Mutating a minibinder against phosphoribosylglycinamide formyltransferase

The target is a bacterial phosphoribosylglycinamide formyltransferase, or possibly one domain of it: MEMYNVFMNVREEVKIMLGSKCMTITELAKKMTELSGKNYSQSLISHKLASESLRYTEMKMICKILGYRIYIDFDEIRLGR

The starting binder is: DEEKRDLREDARDSYDQLERFLGFGEDPELFRRLSPALQARARDPFDQFQRILSTSISDLDLDEVVDAIDDFDDFMDEARQ

Predicted starting complex, target first:
């Protein structure tokens, strides 16, 4: 019996979320820039996803933009709606 | 290659913002209000970007570029509080 791994690949989860909302990384970067006032580009987001260097604050922004919630439980961390 | 060029341009944008903040722009009053310790810390991102922008594309370490941009954003957040 396998336990759900909260640290499963963030890149794959973001890719699934983008696909389900029909949003590109370029559009996501633009919305992150608008939300934060910091400069986000498609290449910056893509590299952070590929290198697993996405910051938790950036993940929170992505979830807010795409309409997802992050849940923290004593046993695990999950992404949901 | 394209990703390296794109990320170097992101670093150039951050460097241009830093130059304006340090006194080449229209808002030197914000810089002057910083603690002396924070003013001295501005040297680090300035030197880091100069090194990145003088590095050939083939030698560019993208993780370093992304870290420099993140560190700059953190500095600016602290400076503008």
């Amino acid at each position: 019996m396998e336990m759900y791994n909260v640290f499963m690949n963030v890149r794959e989860e973001v890719k699934i979320m983008l696909g389900s909302k029909c949003m590109t990384i370029t559009e996501l970067a633009k919305k992150m820039t608008e939300l934060s006032g910091k400069n986000y580009s498609q290449s910056l987001i893509s590299h952070k996803l590929a290198s697993e260097s996405l910051r938790y604050t950036e993940m929170k922004m992505i979830c807010k933009i795409l309409g997802y919630r992050i849940y923290i439980d004593f046993d695990e961390i999950r992404l949901g709606r | 290659d394209e990703e390296k060029r794109d990320l170097r341009e992101d670093a150039r944008d951050s460097y241009d913002q830093l130059e304006r903040f340090l006194g080449f722009g229209e808002d030197p009053e914000l810089f002057r209000r910083l603690s002396p310790a924070l003013q001295a810390r501005a040297r680090d991102p300035f030197d880091q970007f100069q090194r990145i922008l003088s590095t050939s594309i083939s030698d560019l370490d993208l993780d370093e570029v992304v870290d420099a941009i993140d560190d700059f954003d953190d500095f600016m957040d602290e400076a503008r509080q």

Nothing here is measured in a lab; structures and outcomes alike are computational predictions.

The first variant puts glutamine in place of the binder's Asp10 and alanine in place of its Asp70, and it ranks lower than the starting sequence. Asp10, on helix 1, hydrogen-bonds to target Ser41, while Asp70, on helix 4, forms salt bridges with target Lys48 and Arg55. Alanine should ease any repulsion from the target's nearby Glu58, but it gives up those bridges. That is a plausible cost, though the variant has no reliable modelled pose to check.

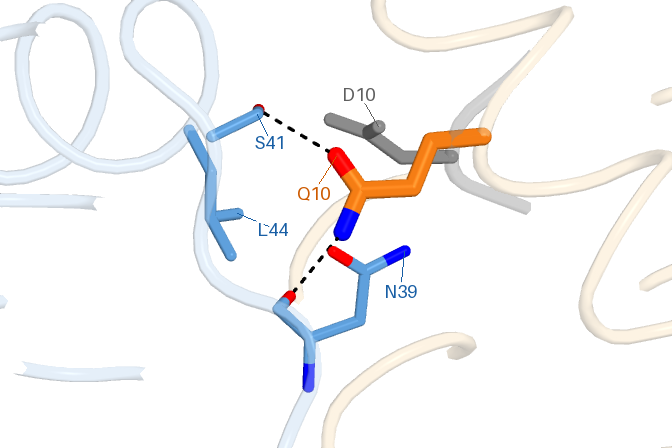
Glutamine (orange) in place of Asp10 (gray), with target Asn39, Ser41 and Leu44 in blue. Each close-up shows one of several predicted models, with close polar atoms joined by dashes; the description keeps to bonds found in a majority of the models.

With glutamine in place of both Glu9 and Asp10, the binder ranks about level with the parent sequence. Position 9 makes no lasting contact either way. Gln10 keeps the hydrogen bond to target Ser41 and reaches the backbone of target Asn39, while binder Asp6 stops packing against target Ser43. Since Gln10 is tolerated here, suspicion for the previous loss falls on Ala70.

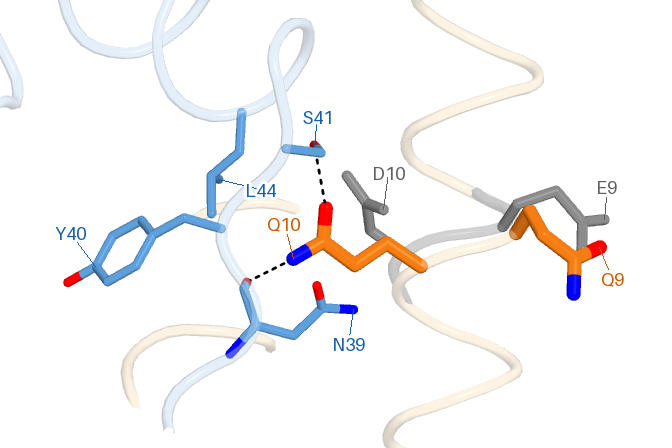
Glutamine in place of Glu9 and Asp10, with target Asn39, Tyr40, Ser41 and Leu44.

Asparagine in place of Asp6, on its own, leaves the ranking essentially unchanged. The amide still hydrogen-bonds to target Ser43, although it no longer packs against it. A serine hydroxyl can pair with either side chain, so this helix 1 position seems not to need a charge.

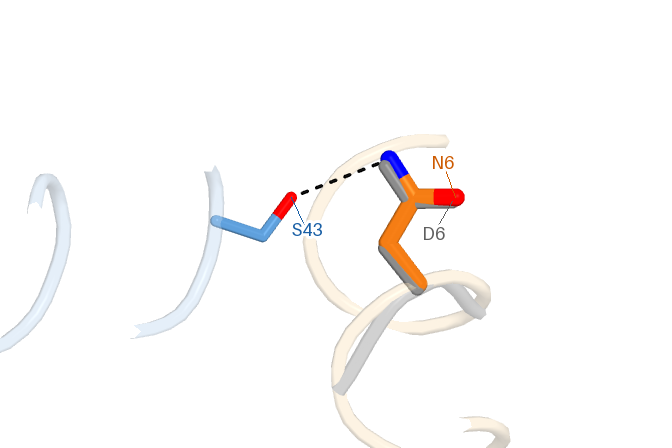
Asparagine in place of Asp6, beside target Ser43.

A variant combining asparagine in place of Asp6, glutamine in place of Arg8, valine in place of Leu62 and arginine in place of Asp73 underperforms in silico. Its placement on the target is uncertain. In the parent sequence, Arg8 has no regular partner, Leu62 rests on target His47, and Asp73 lies against target Lys38. Asn6 alone is neutral, and an arginine facing a lysine could be repelled, but the other mutations may contribute.

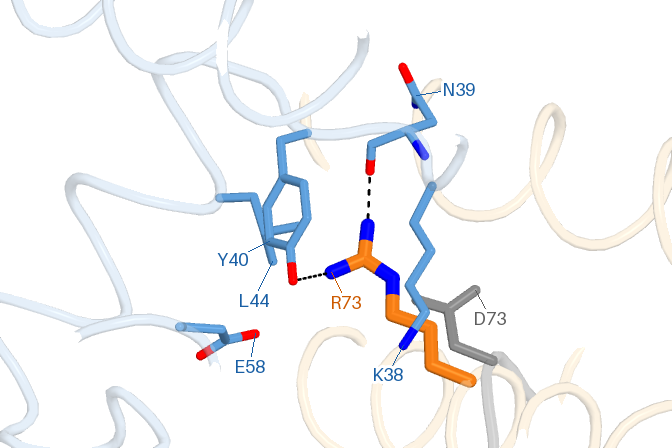
Arginine in place of Asp73, with target residues including Lys38, Asn39 and Tyr40.

Arginine in place of Leu7 is predicted to bind far worse. From helix 1, the leucine nestles against target Ser43, Leu44 and His47, and with arginine no convincing complex emerges. The likely reason is that a long, charged side chain is costly to bury on a patch suited to a compact hydrophobic one.

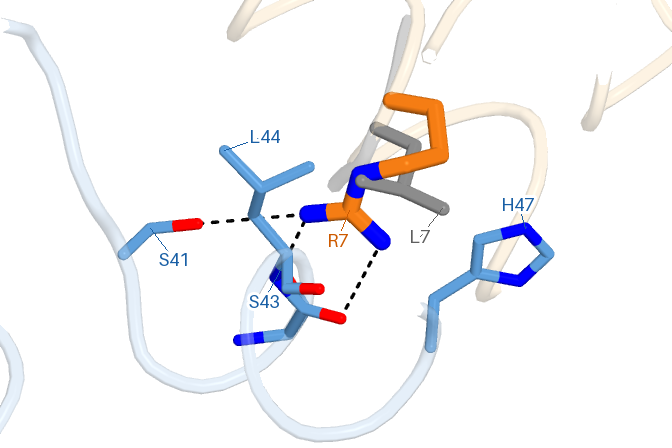
Arginine in place of Leu7, with target Ser41, Ser43, Leu44 and His47.

Histidine in place of Asp73 gives a large predicted gain. Where the aspartate only lies against target Lys38, the histidine also packs against target Tyr40 and hydrogen-bonds to the backbone of target Asn39. An imidazole offers both a flat face and polar nitrogens, which probably suits this loop. Along helix 4, binder Met76 and Asp77 now pack against target Lys38, and Asp70 gains a backbone hydrogen bond with target Arg55. This variant becomes the parent sequence.

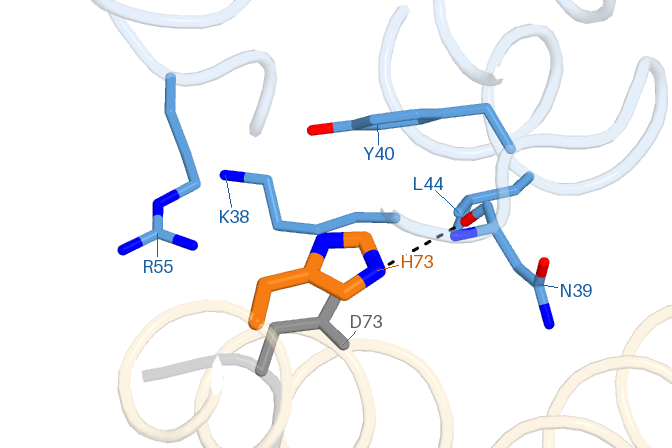
Histidine in place of Asp73, with target Lys38, Asn39, Tyr40, Leu44 and Arg55.

Next come valine in place of Asp13, glutamate in place of Gln17, serine in place of Leu62 and histidine in place of Phe72, which together rank far lower. Beforehand, Asp13 and Gln17 only graze the target loop around Asn39, Leu62 leans on target His47, and Phe72 has no stable contact with the target. The variant cannot be placed reliably. Lost packing or a disturbed binder core could be responsible, but the causes cannot be separated.

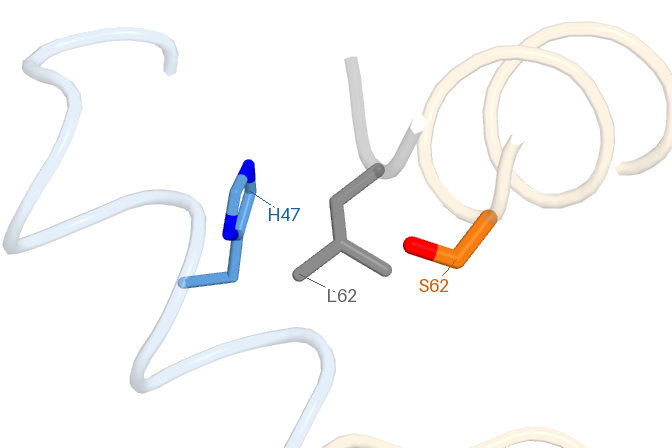
Serine in place of Leu62 near target His47, with the variant laid onto the parent's pose.

Serine in place of Asp6 with glutamate in place of Asp74 is a predicted loss. Ser6 still hydrogen-bonds to target Ser43 but loses the packing. Glu74 keeps the salt bridge to target Arg55 and lies along that side chain, yet the backbone hydrogen bond between binder Asp70 and Arg55 disappears. Because Asn6 sheds the same packing harmlessly, the longer acid at 74 is the likelier cause.

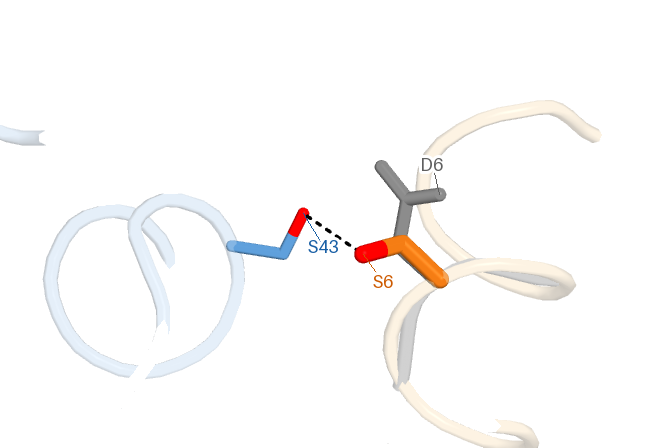
Serine in place of Asp6, beside target Ser43.

Arginine in place of the binder's Gln48 makes no appreciable difference to the ranking. The position is on helix 3, where neither side chain consistently meets the target, and the mutation is not kept.

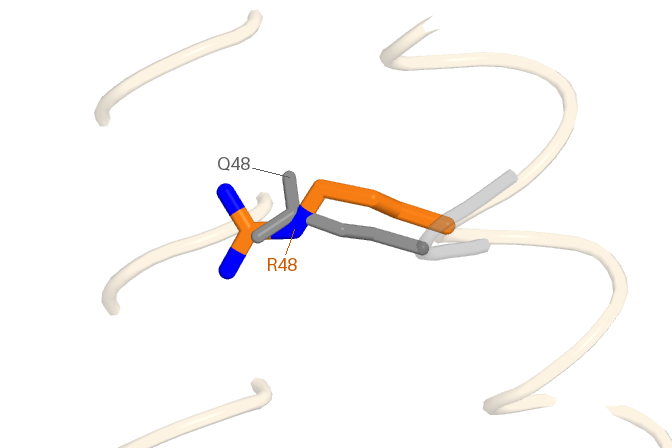
Arginine in place of binder Gln48, with no target residue near enough to draw.

Histidine in place of Leu7 and tyrosine in place of Asp10 underperform by a wide margin in silico. No trustworthy pose remains to show what becomes of the leucine's packing or the aspartate's bond to target Ser41. The result fits a preference for a nonpolar side chain at 7, though the bulky tyrosine may also hurt.

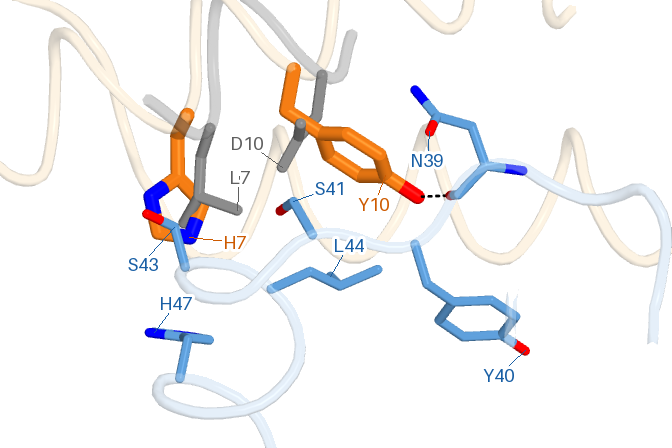
Histidine in place of Leu7 and tyrosine in place of Asp10, with target residues including Ser41, Leu44 and His47.

With glutamate in place of Asp10, the variant is predicted to bind worse. Glu10 retains the hydrogen bond to target Ser41 and adds packing against target Leu44, while binder Asp6 loses its packing against target Ser43. The contacts do not explain this well: glutamine is as long and accompanies the same loss, yet is tolerated in the earlier background.

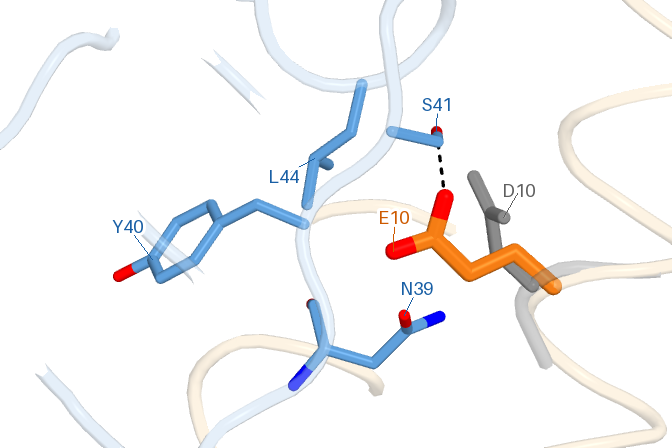
Glutamate in place of Asp10, with target Asn39, Tyr40, Ser41 and Leu44.

Leucine in place of Asp74 ranks lower than the parent sequence. It touches target Arg55 but cannot form the aspartate's salt bridge, and binder Asp70 again loses its backbone hydrogen bond with that arginine. Taken with the glutamate variant, this suggests that both the charge and the short reach of Asp74 matter.

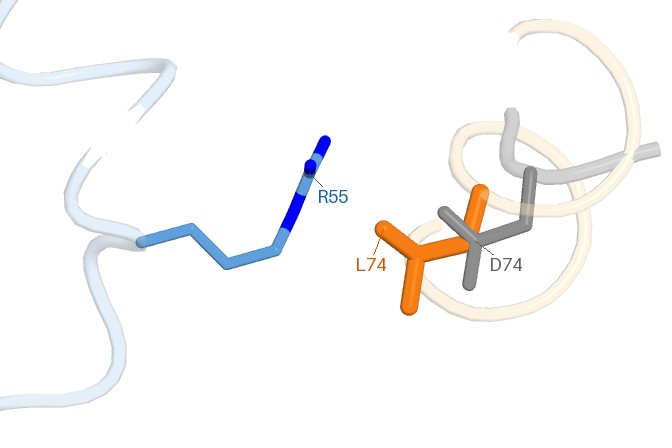
Leucine in place of Asp74, beside target Arg55.

Leucine in place of Glu3, arginine in place of Leu30, glutamine in place of Arg41 and asparagine in place of His73 bring a large predicted loss. The bound arrangement becomes doubtful. Leucine cannot reproduce Glu3's hydrogen bond to target His47, and asparagine lacks the ring that His73 sets against target Lys38 and Tyr40. Binder Leu30 and Arg41, on helices 2 and 3, make no persistent target contact but might matter to the fold.

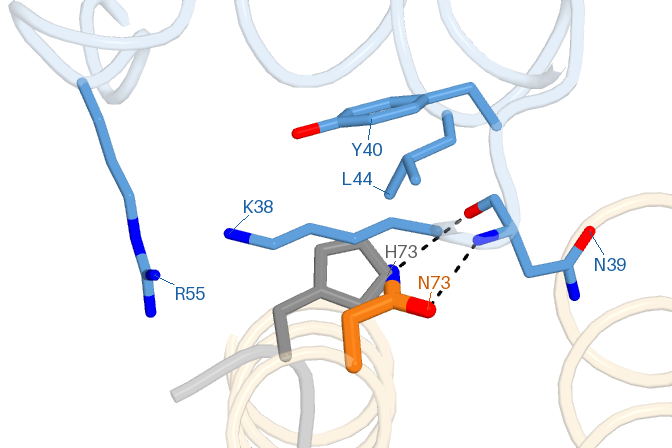
Asparagine in place of His73, with target residues including Lys38, Asn39 and Tyr40.

Aspartate in place of Ser14, together with alanine in place of Leu62, outperforms the parent sequence in silico. Ser14 only brushes target Asn39, whereas the longer aspartate hydrogen-bonds to it. Ala62 largely withdraws from target His47, and binder Glu3 now packs against that ring. Either the new bond or the extra room could account for the gain, and both mutations are carried forward.

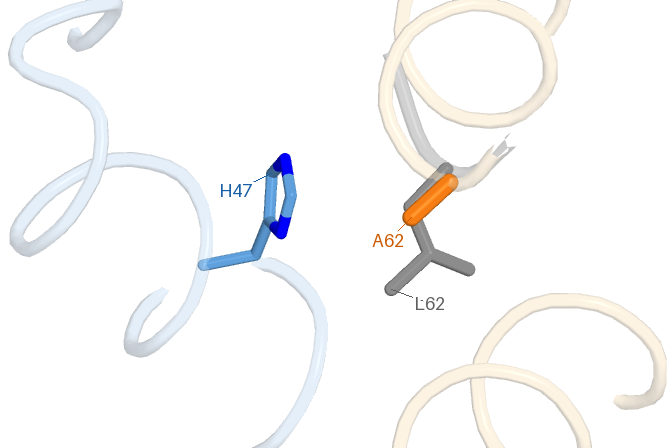
Alanine in place of Leu62, beside target His47.

Glutamate in place of Asp63 and leucine in place of Val66 make a variant that ranks lower. Asp63's hydrogen bond to target His47 dwindles to a glancing contact. Val66 fits among target Leu44, His47 and Lys48, but leucine engages only the lysine. On helix 1, Asp10 takes over Asp6's hydrogen bond to target Ser43, and Asp13 gains a backbone hydrogen bond with target Asn39. The longer side chains seem to shift how the binder sits.

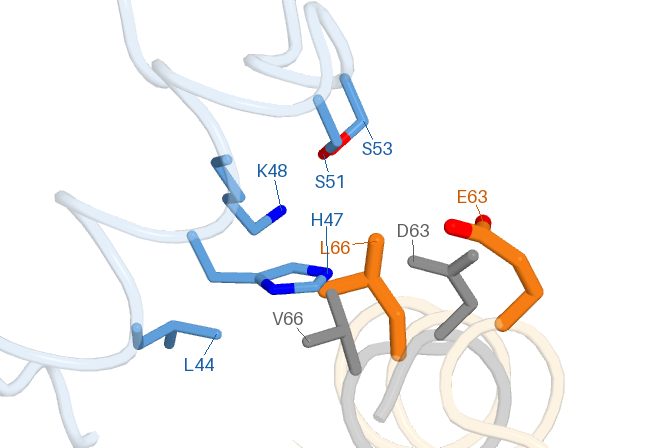
Glutamate in place of Asp63 and leucine in place of Val66, with target residues including Leu44, His47 and Lys48.

A variant with asparagine in place of Asp6, valine in place of Leu22, glycine in place of Glu26 and arginine in place of Asp67 is predicted to bind better. The contacts offer no clear reason. Asn6 keeps the hydrogen bond to target Ser43 without the packing, and binder Met76 comes off target Lys38. Position 22 on helix 1, 26 in a loop and 67 on helix 4 have no consistent target partner. A less negative binder or a subtle change in its fold might help. All four mutations pass into the parent sequence.

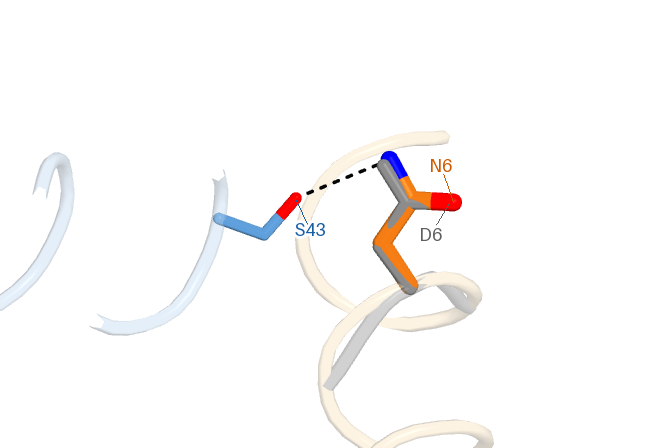
Asparagine in place of Asp6, shown with target Ser43.

Glutamine in place of Val66 and glutamate in place of His73 rank far lower. With no dependable pose, the explanation rests on the parent's contacts: a polar amide replaces the valine against target Leu44, His47 and Lys48, and the ring against target Tyr40 is gone. Either could be costly, and an acid near target Lys38 apparently does not compensate.

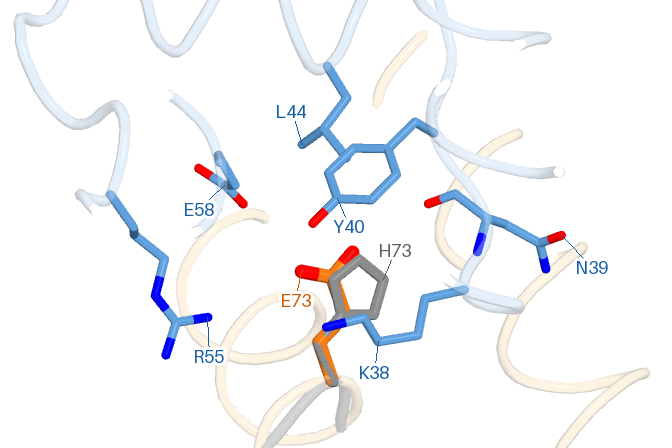
Glutamate in place of His73, laid onto the parent's pose, with target residues including Lys38, Tyr40 and Glu58.

Asparagine in place of Asp14, histidine in place of Ala62, tryptophan in place of Asp74 and lysine in place of Arg80 underperform heavily in silico. Position 14 loses its hydrogen bond to target Asn39, and position 80 loses its bond to the backbone of target Ser36. Trp74 trades the salt bridge with target Arg55 for packing, while His62, like alanine, hardly meets target His47. Elsewhere, binder Leu7 leaves target Leu44, Gln17 loses its bond to target Asn39, and Asp70 loses its backbone bond with target Arg55. No single mutation can be blamed for such widespread changes.

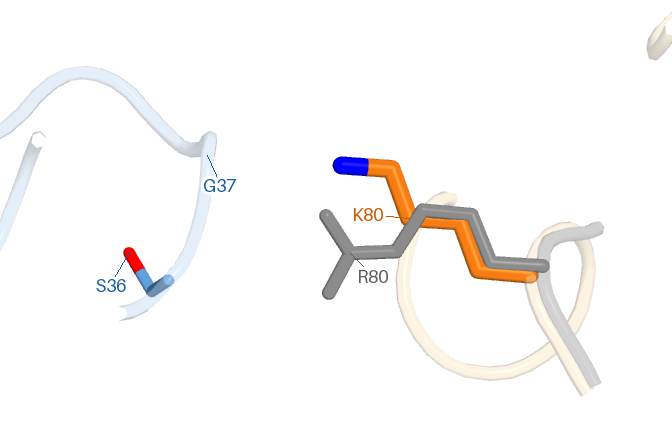
Lysine in place of Arg80, with target Ser36 and Gly37.

The best design overall carries Asn6, Asp14, Val22, Gly26, Ala62, Arg67 and His73. It ranks far higher than the start, and its interface is predicted with confidence. Its sequence is: DEEKRNLREDARDDYDQLERFVGFGGDPELFRRLSPALQARARDPFDQFQRILSTSISDLDADEVVRAIDDFHDFMDEARQ

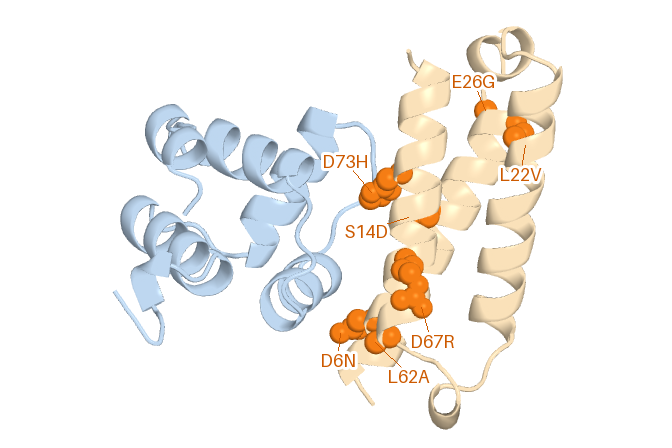
The final complex, with the target pale blue, the binder pale orange and the side chains that differ from the start as orange spheres.

The predictions favor a binder that meets this target with helices 1 and 4. Compact hydrophobic side chains, Leu7 and Val66 assisted by Ile69, cover the area around target Leu44. Polar groups surround them: Glu3 and Asp63 hydrogen-bond to target His47, asparagine or aspartate at 6 to target Ser43, and Asp10 to target Ser41. Position 62 can be as small as alanine, at least alongside Asp14.

Against the target loop from Gly37 to Tyr40, the clearest preference is for histidine at binder position 73, which both packs and hydrogen-bonds and is the only predicted gain traced to a single mutation. Binder Asp13, Asp14 and Gln17 add hydrogen bonds to that loop, and Arg80 reaches the backbone of target Ser36. The target's basic residues are best met by acids, with binder Asp70 facing Lys48 and Arg55, Asp74 facing Arg55, and Asp77 facing Lys38.

The predictions disfavor arginine at 7, glutamate at 10 and leucine at 74, each tested alone. Combined mutations also argue, less directly, against removing the acid at 70, replacing His73, or enlarging the side chains at 63, 66 and 74. Keeping a residue's chemical class does not ensure a neutral result here, since even one extra methylene can lower the predicted binding.